# Changing a nanobody against an HxlR-type protein from Mesorhizobium

The target was an HTH hxlR-type domain-containing protein from Mesorhizobium.

Target sequence: MINSTSDRSEDEDRVVHELFADKWTILVLQAIYRAESALRFNVLKRQLVGITQKTLTQSLRRLERNGLISRRLVDTAPPGVEYSVTDLGRSVRTLLNAIHHWTHDNADQITRAQHLFDQKQPKPSNGAW

Starting nanobody, numbered sequentially along the chain: DVQLVESGGGLVQPGGSLRLSCAASGDISRFNAMGWYRQAPGKQRELVATISSGGDTNYADSVKGRFTISRDNAKNTVYLQMNSLRPEDTAVYYCNALRLNLYSPFVDYWGQGTLVTVSS

All structures and binding effects described here were computed, not measured.

## Aspartate 56 to threonine, phenylalanine 106 to histidine

This first candidate was predicted to be severely damaging. In the baseline, the starting nanobody, Asp56 in CDR2 only grazed target Val49 and Gly50, whereas Phe106 in CDR3 lay against target Leu27, Gln30, Ala31, Arg34 and Leu48. No reliable complex emerged. Position 106 was the likelier cause, although the pairing left that open.

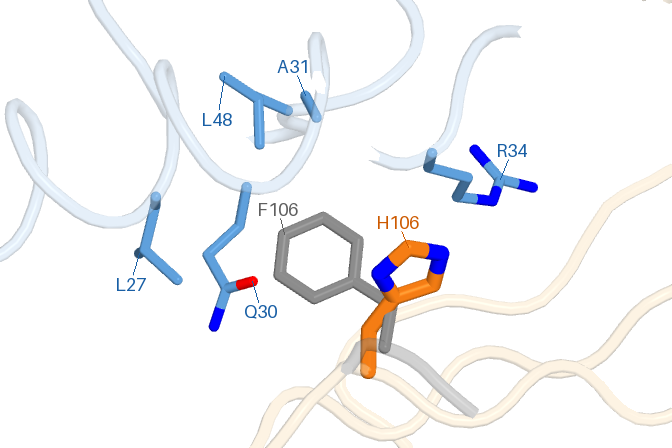
Phenylalanine 106 to histidine, overlaid on the baseline pose near target Leu27, Arg34 and Leu48, with the old side chain gray, the new orange and target residues blue. These views use one predicted model apiece and draw its polar contacts as dashes; the description keeps to bonds found in a majority of the models.

## Asparagine 58 to leucine, tyrosine 103 to serine

The prediction for this pair was also severely damaging. Asn58 in CDR2 had rested on target Arg46, and Tyr103 in CDR3 on target Phe20, Leu96, Ile99 and His100. The candidate had no dependable binding mode, plausibly because serine was too small to cover that largely hydrophobic patch, though leucine may have contributed.

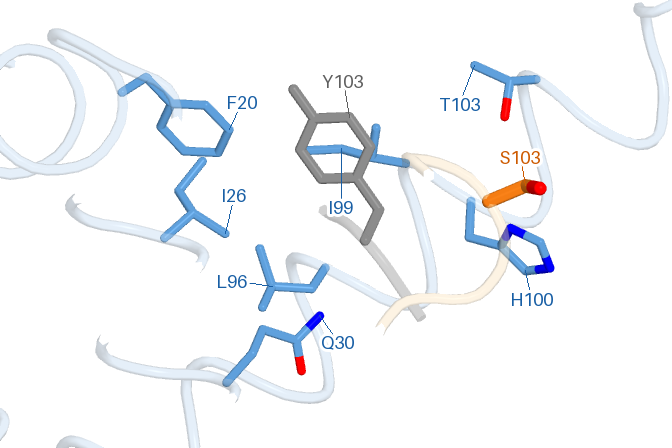
Tyrosine 103 to serine, overlaid on the baseline pose near target Phe20, Leu96, Ile99 and His100.

## Phenylalanine 106 to histidine

Alone, this change was predicted to be severely damaging. Histidine therefore sufficed to unsettle the modelled complex without any change at 56. Its smaller, more polar ring was probably a poor partner for target Leu27, Ala31 and Leu48.

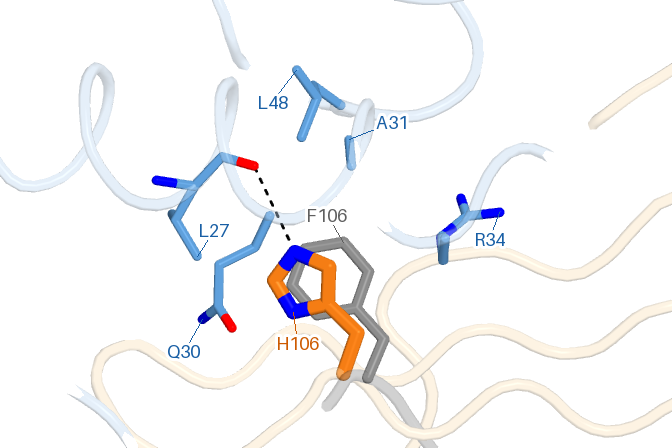
Phenylalanine 106 to histidine beside target Leu27, Gln30, Ala31, Arg34 and Leu48.

## Aspartate 56 to threonine, leucine 102 to glutamine, aspartate 108 to leucine

Together these were predicted to be highly damaging. In CDR3, Leu102 had nestled against target Lys23, Ile26 and Leu27 while making a backbone hydrogen bond with Gln30, and Asp108 had formed a salt bridge with target Arg34. Making the leucine polar or removing the charge could each explain why no convincing complex formed. Asp56 had been peripheral.

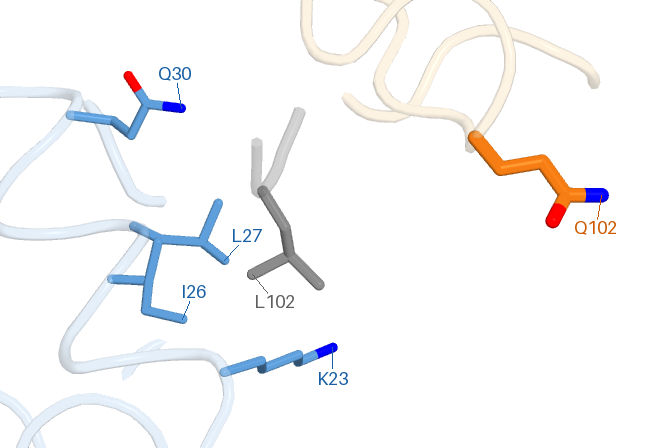
Leucine 102 to glutamine, overlaid on the baseline pose near target Lys23, Ile26, Leu27 and Gln30.

## Leucine 100 to tyrosine, leucine 102 to histidine, aspartate 108 to glutamine

This combination was likewise predicted to be highly damaging. Leu100 in CDR3 had touched target Leu27 and Leu48, where tyrosine may have been too bulky. Histidine added polarity at 102, and neutral glutamine could not keep the salt bridge to target Arg34. The binding mode became uncertain, with no single change identifiable as the cause.

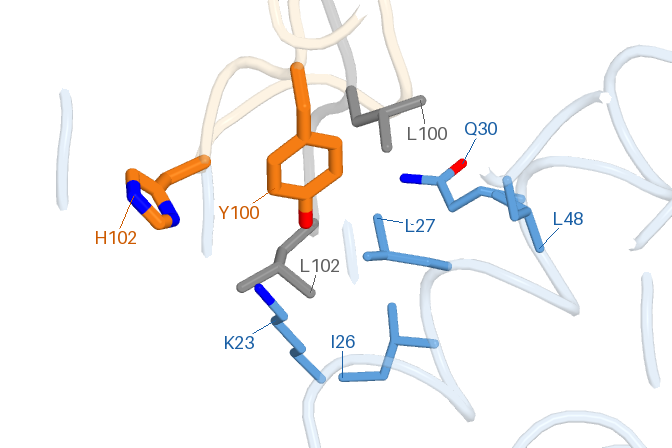
Leucine 102 to histidine and leucine 100 to tyrosine, overlaid on the baseline pose near target Lys23, Ile26, Leu27 and Leu48.

## Asparagine 58 to aspartate

This change was predicted to be advantageous, and the candidate became the baseline. Aspartate kept asparagine's contact with target Arg46 and added a salt bridge to target Lys45. A negative charge on a nearly identical shape apparently suited this basic patch. The nanobody's framework Tyr37 also gained a hydrogen bond to target Arg34.

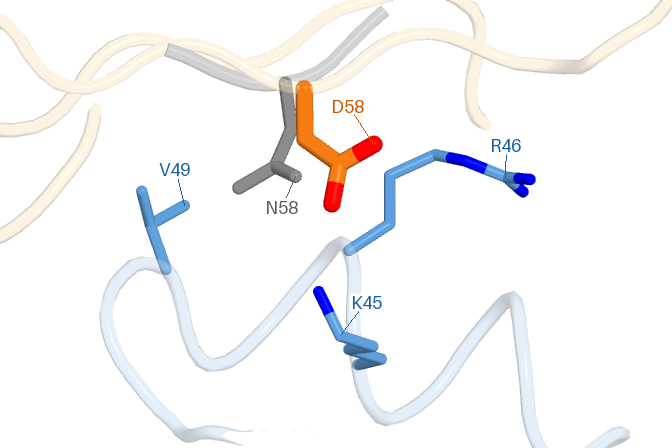
Asparagine 58 to aspartate beside target Lys45, Arg46 and Val49.

## Phenylalanine 31 to leucine, serine 53 to aspartate

Added to Asp58, these changes were predicted to be advantageous and were carried forward. Neither position, in CDR1 and CDR2 respectively, touched the target consistently before or after. The nanobody even lost contacts from Leu100 to target Leu48 and from Pro105 to target Arg93, plus a backbone hydrogen bond between Asn101 and target Gln30. The contacts did not explain the gain.

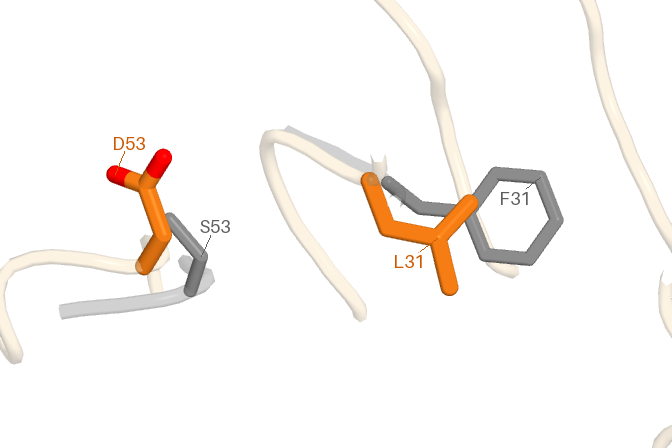
Phenylalanine 31 to leucine and serine 53 to aspartate, with no target residue near enough to show.

## Serine 52 to asparagine, tyrosine 103 to alanine, phenylalanine 106 to leucine

Against the new baseline, this candidate was predicted to be severely damaging. Ser52 in CDR2 had leaned on target Val49, while the two CDR3 rings had covered broad patches of target helix. Removing both rings probably cost too much packing to sustain a well-defined complex, though the three effects could not be separated.

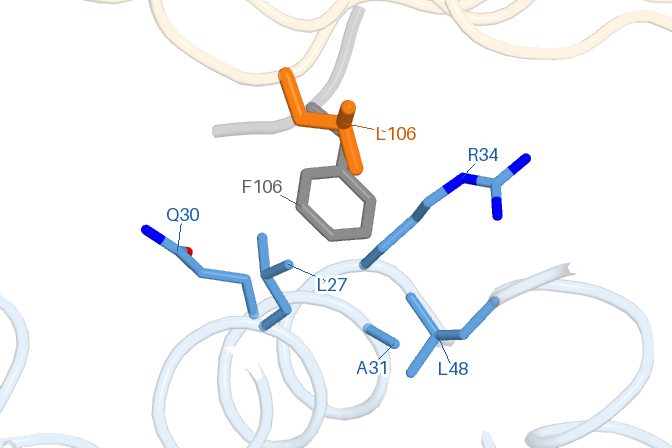
Phenylalanine 106 to leucine, overlaid on the baseline pose near target Leu27, Gln30, Ala31, Arg34 and Leu48.

## Arginine 99 to histidine

This single change was predicted to be highly damaging. Arg99 in CDR3 had made no persistent contact with the target, yet the candidate could not be placed reliably. The contacts offered no explanation.

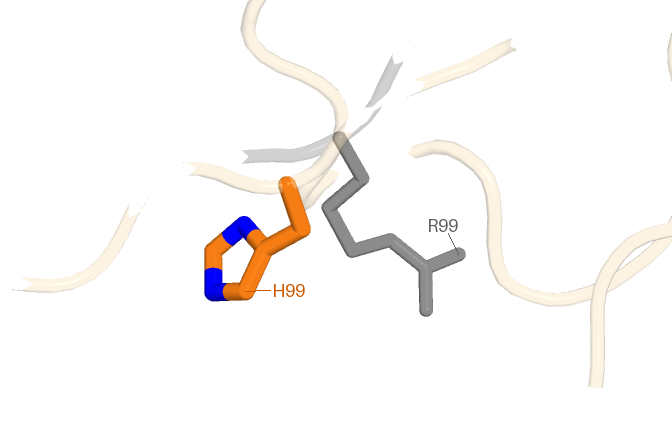
Arginine 99 to histidine, with no target residue within drawing range.

## Alanine 33 to serine, arginine 99 to histidine, asparagine 101 to arginine

These three were predicted to be advantageous, and all entered the baseline. Before and after, position 33 in CDR1 only brushed target Val49, position 101 only brushed target Leu27 and Gln30, and position 99 had no lasting contact.

The gains appeared elsewhere in the nanobody: Thr50 packed against target Arg46, Asp58 added a salt bridge to that arginine, and Leu100 regained target Leu48. The effect of His99 evidently depended on its companions. Arg101 may have restored a useful positive charge to the loop, but no candidate separated it from Ser33.

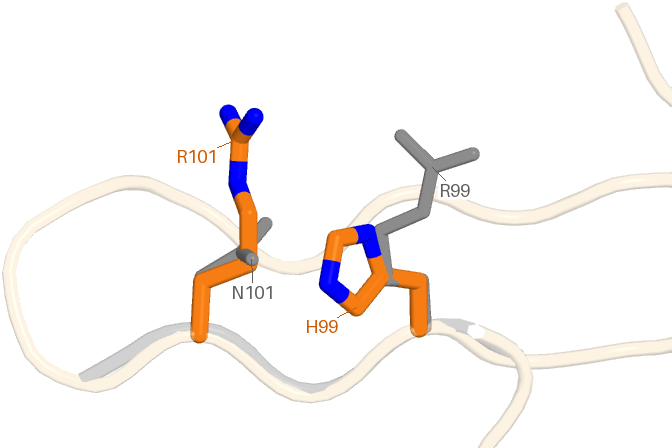
Asparagine 101 to arginine and arginine 99 to histidine, with no target residue close enough to appear.

## Threonine 50 to tyrosine, tyrosine 59 to serine, tyrosine 103 to glutamate

The predicted effect was severely damaging. In CDR2, Thr50 had hydrogen-bonded to the backbone of target Arg46 and packed against Arg46 and Val49, while the backbone of Tyr59 had bonded to the same arginine. No trustworthy complex remained. Tyrosine may have crowded position 50, and glutamate brought a charge to the hydrophobic patch that Tyr103 had covered.

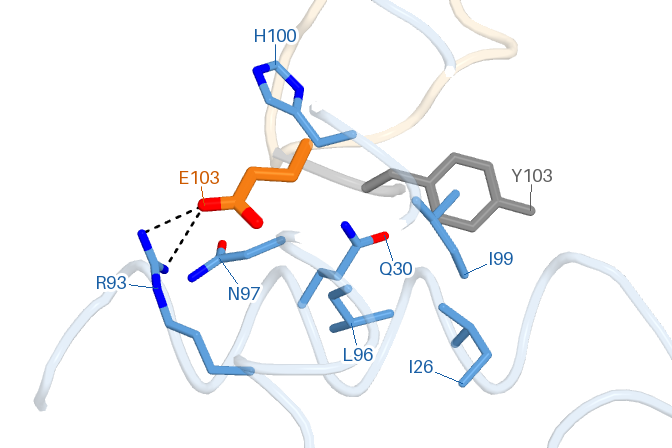
Tyrosine 103 to glutamate near target Leu96, Ile99 and His100.

## Aspartate 58 to tyrosine

This change was predicted to be damaging, though less drastically. Tyrosine still lay against target Arg46 but gave up the salt bridges to Lys45 and Arg46. The nanobody also lost hydrogen bonds from Tyr37 to target Arg34 and from Thr50 to the Arg46 backbone, along with packing between framework Leu47 and target Gln47. As with the original asparagine, contact without charge seemed to offer less.

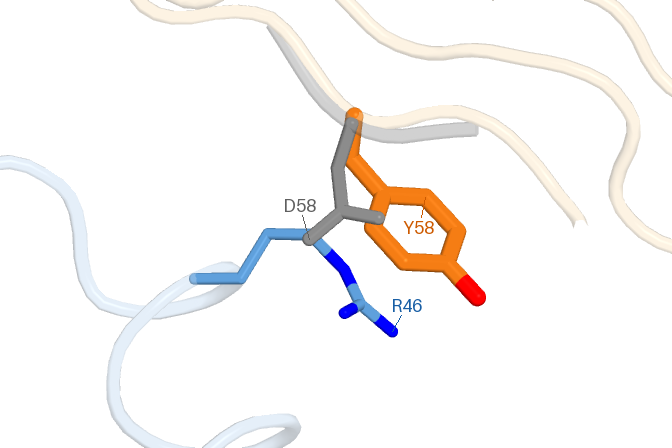
Aspartate 58 to tyrosine beside target Arg46, with the baseline overlaid on the new pose.

## Aspartate 58 to asparagine, tyrosine 103 to glutamate, aspartate 108 to tyrosine

This candidate was predicted to be highly damaging. It removed the acids that had paired with target Lys45, Arg46 and Arg34, and put an acid where Tyr103 had met mostly nonpolar residues. Any of these could have contributed to the absence of a clear binding mode.

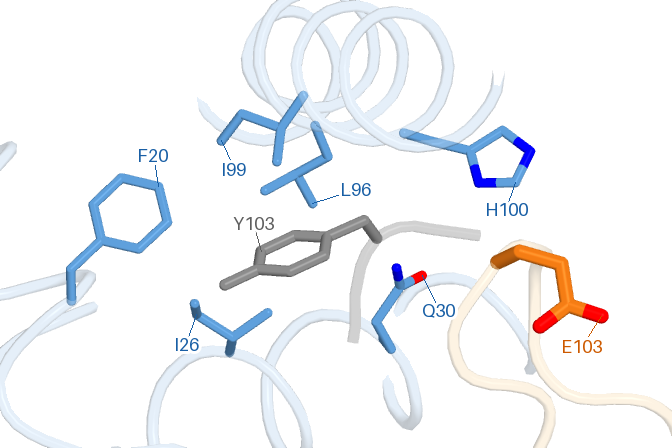
Tyrosine 103 to glutamate, overlaid on the baseline pose near target Phe20, Leu96, Ile99 and His100.

## Phenylalanine 106 to leucine

By itself, leucine was predicted to be severely damaging. It still touched target Gln30, Ala31 and Arg34 but no longer reached Leu27 or Leu48. The nanobody also lost the Tyr37 hydrogen bond to target Arg34, and both the Thr50 packing and the Asp58 salt bridge with target Arg46. Taken with the histidine result, this suggested that the site needed a large ring as well as nonpolar character.

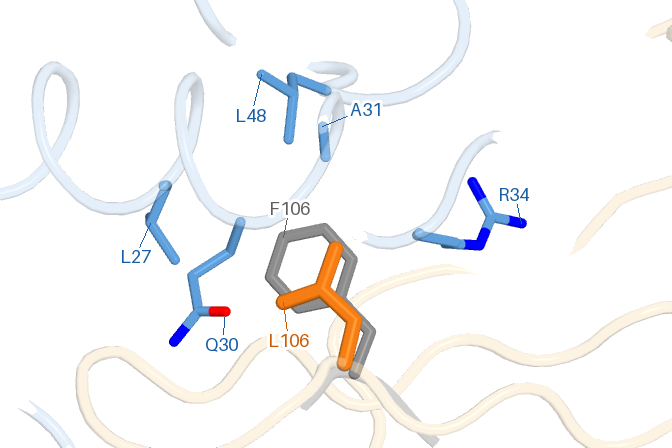
Phenylalanine 106 to leucine beside target Leu27, Gln30, Ala31, Arg34 and Leu48.

## Histidine 99 to leucine, proline 105 to isoleucine

For this pair, the prediction was highly damaging. His99 had made no regular target contact, and Pro105 had only skimmed target Gln30, so contacts did not account for the loss of a credible complex. Replacing the rigid proline may have altered the shape of CDR3.

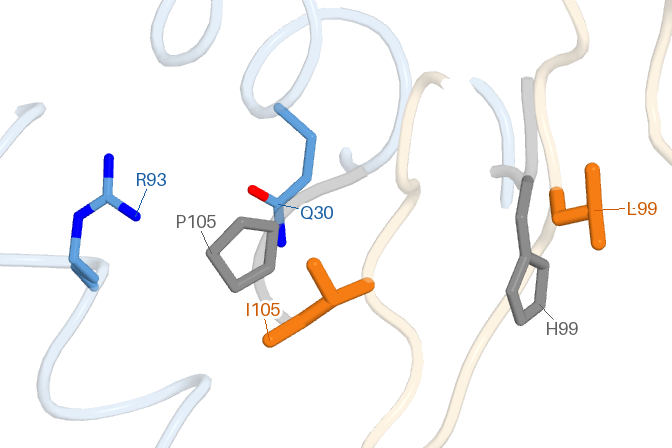
Proline 105 to isoleucine and histidine 99 to leucine, overlaid on the baseline pose near target Gln30 and Arg93.

## What the target wanted from a binder

The best design carried Leu31, Ser33, Asp53, Asp58, His99 and Arg101. It was predicted to be far better than the start, with a confidently modelled interface.

Final nanobody: DVQLVESGGGLVQPGGSLRLSCAASGDISRLNSMGWYRQAPGKQRELVATISDGGDTDYADSVKGRFTISRDNAKNTVYLQMNSLRPEDTAVYYCNALHLRLYSPFVDYWGQGTLVTVSS

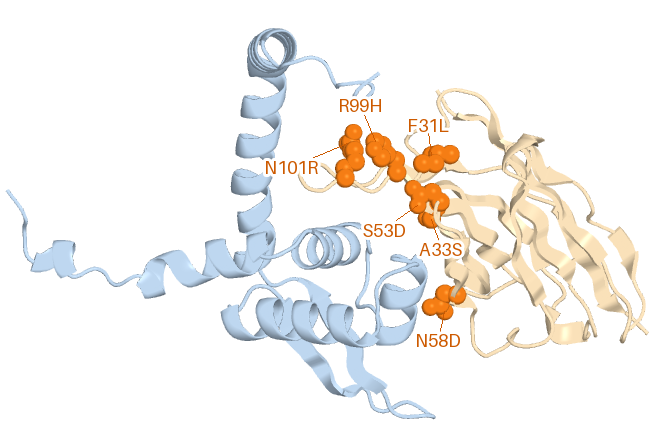
The final complex, with the target pale blue, the nanobody pale orange and side chains that differ from the start as orange spheres.

The predictions favored a hydrophobic CDR3 against the target's helices. Phe106, spanning target Leu27, Ala31 and Leu48, had the clearest support, since neither histidine nor leucine could replace it. They also favored keeping the ring of Tyr103 on target Phe20, Leu96, Ile99 and His100, and nonpolar Leu100 and Leu102 around target Leu27, although these were changed only in combinations. The backbones of Leu102 and Ser104 added hydrogen bonds to target Gln30.

Acids were favored opposite the target's basic residues: Asp58 for Lys45 and Arg46 and, less directly tested, Asp108 for Arg34. Small Thr50 and Ser52 lay against target Val49.

The predictions argued against shrinking the aromatic residues, making the leucines polar or neutralizing those acids. They also called for care at barely contacting positions such as 99, where the same change was damaging alone but part of an advantageous combination.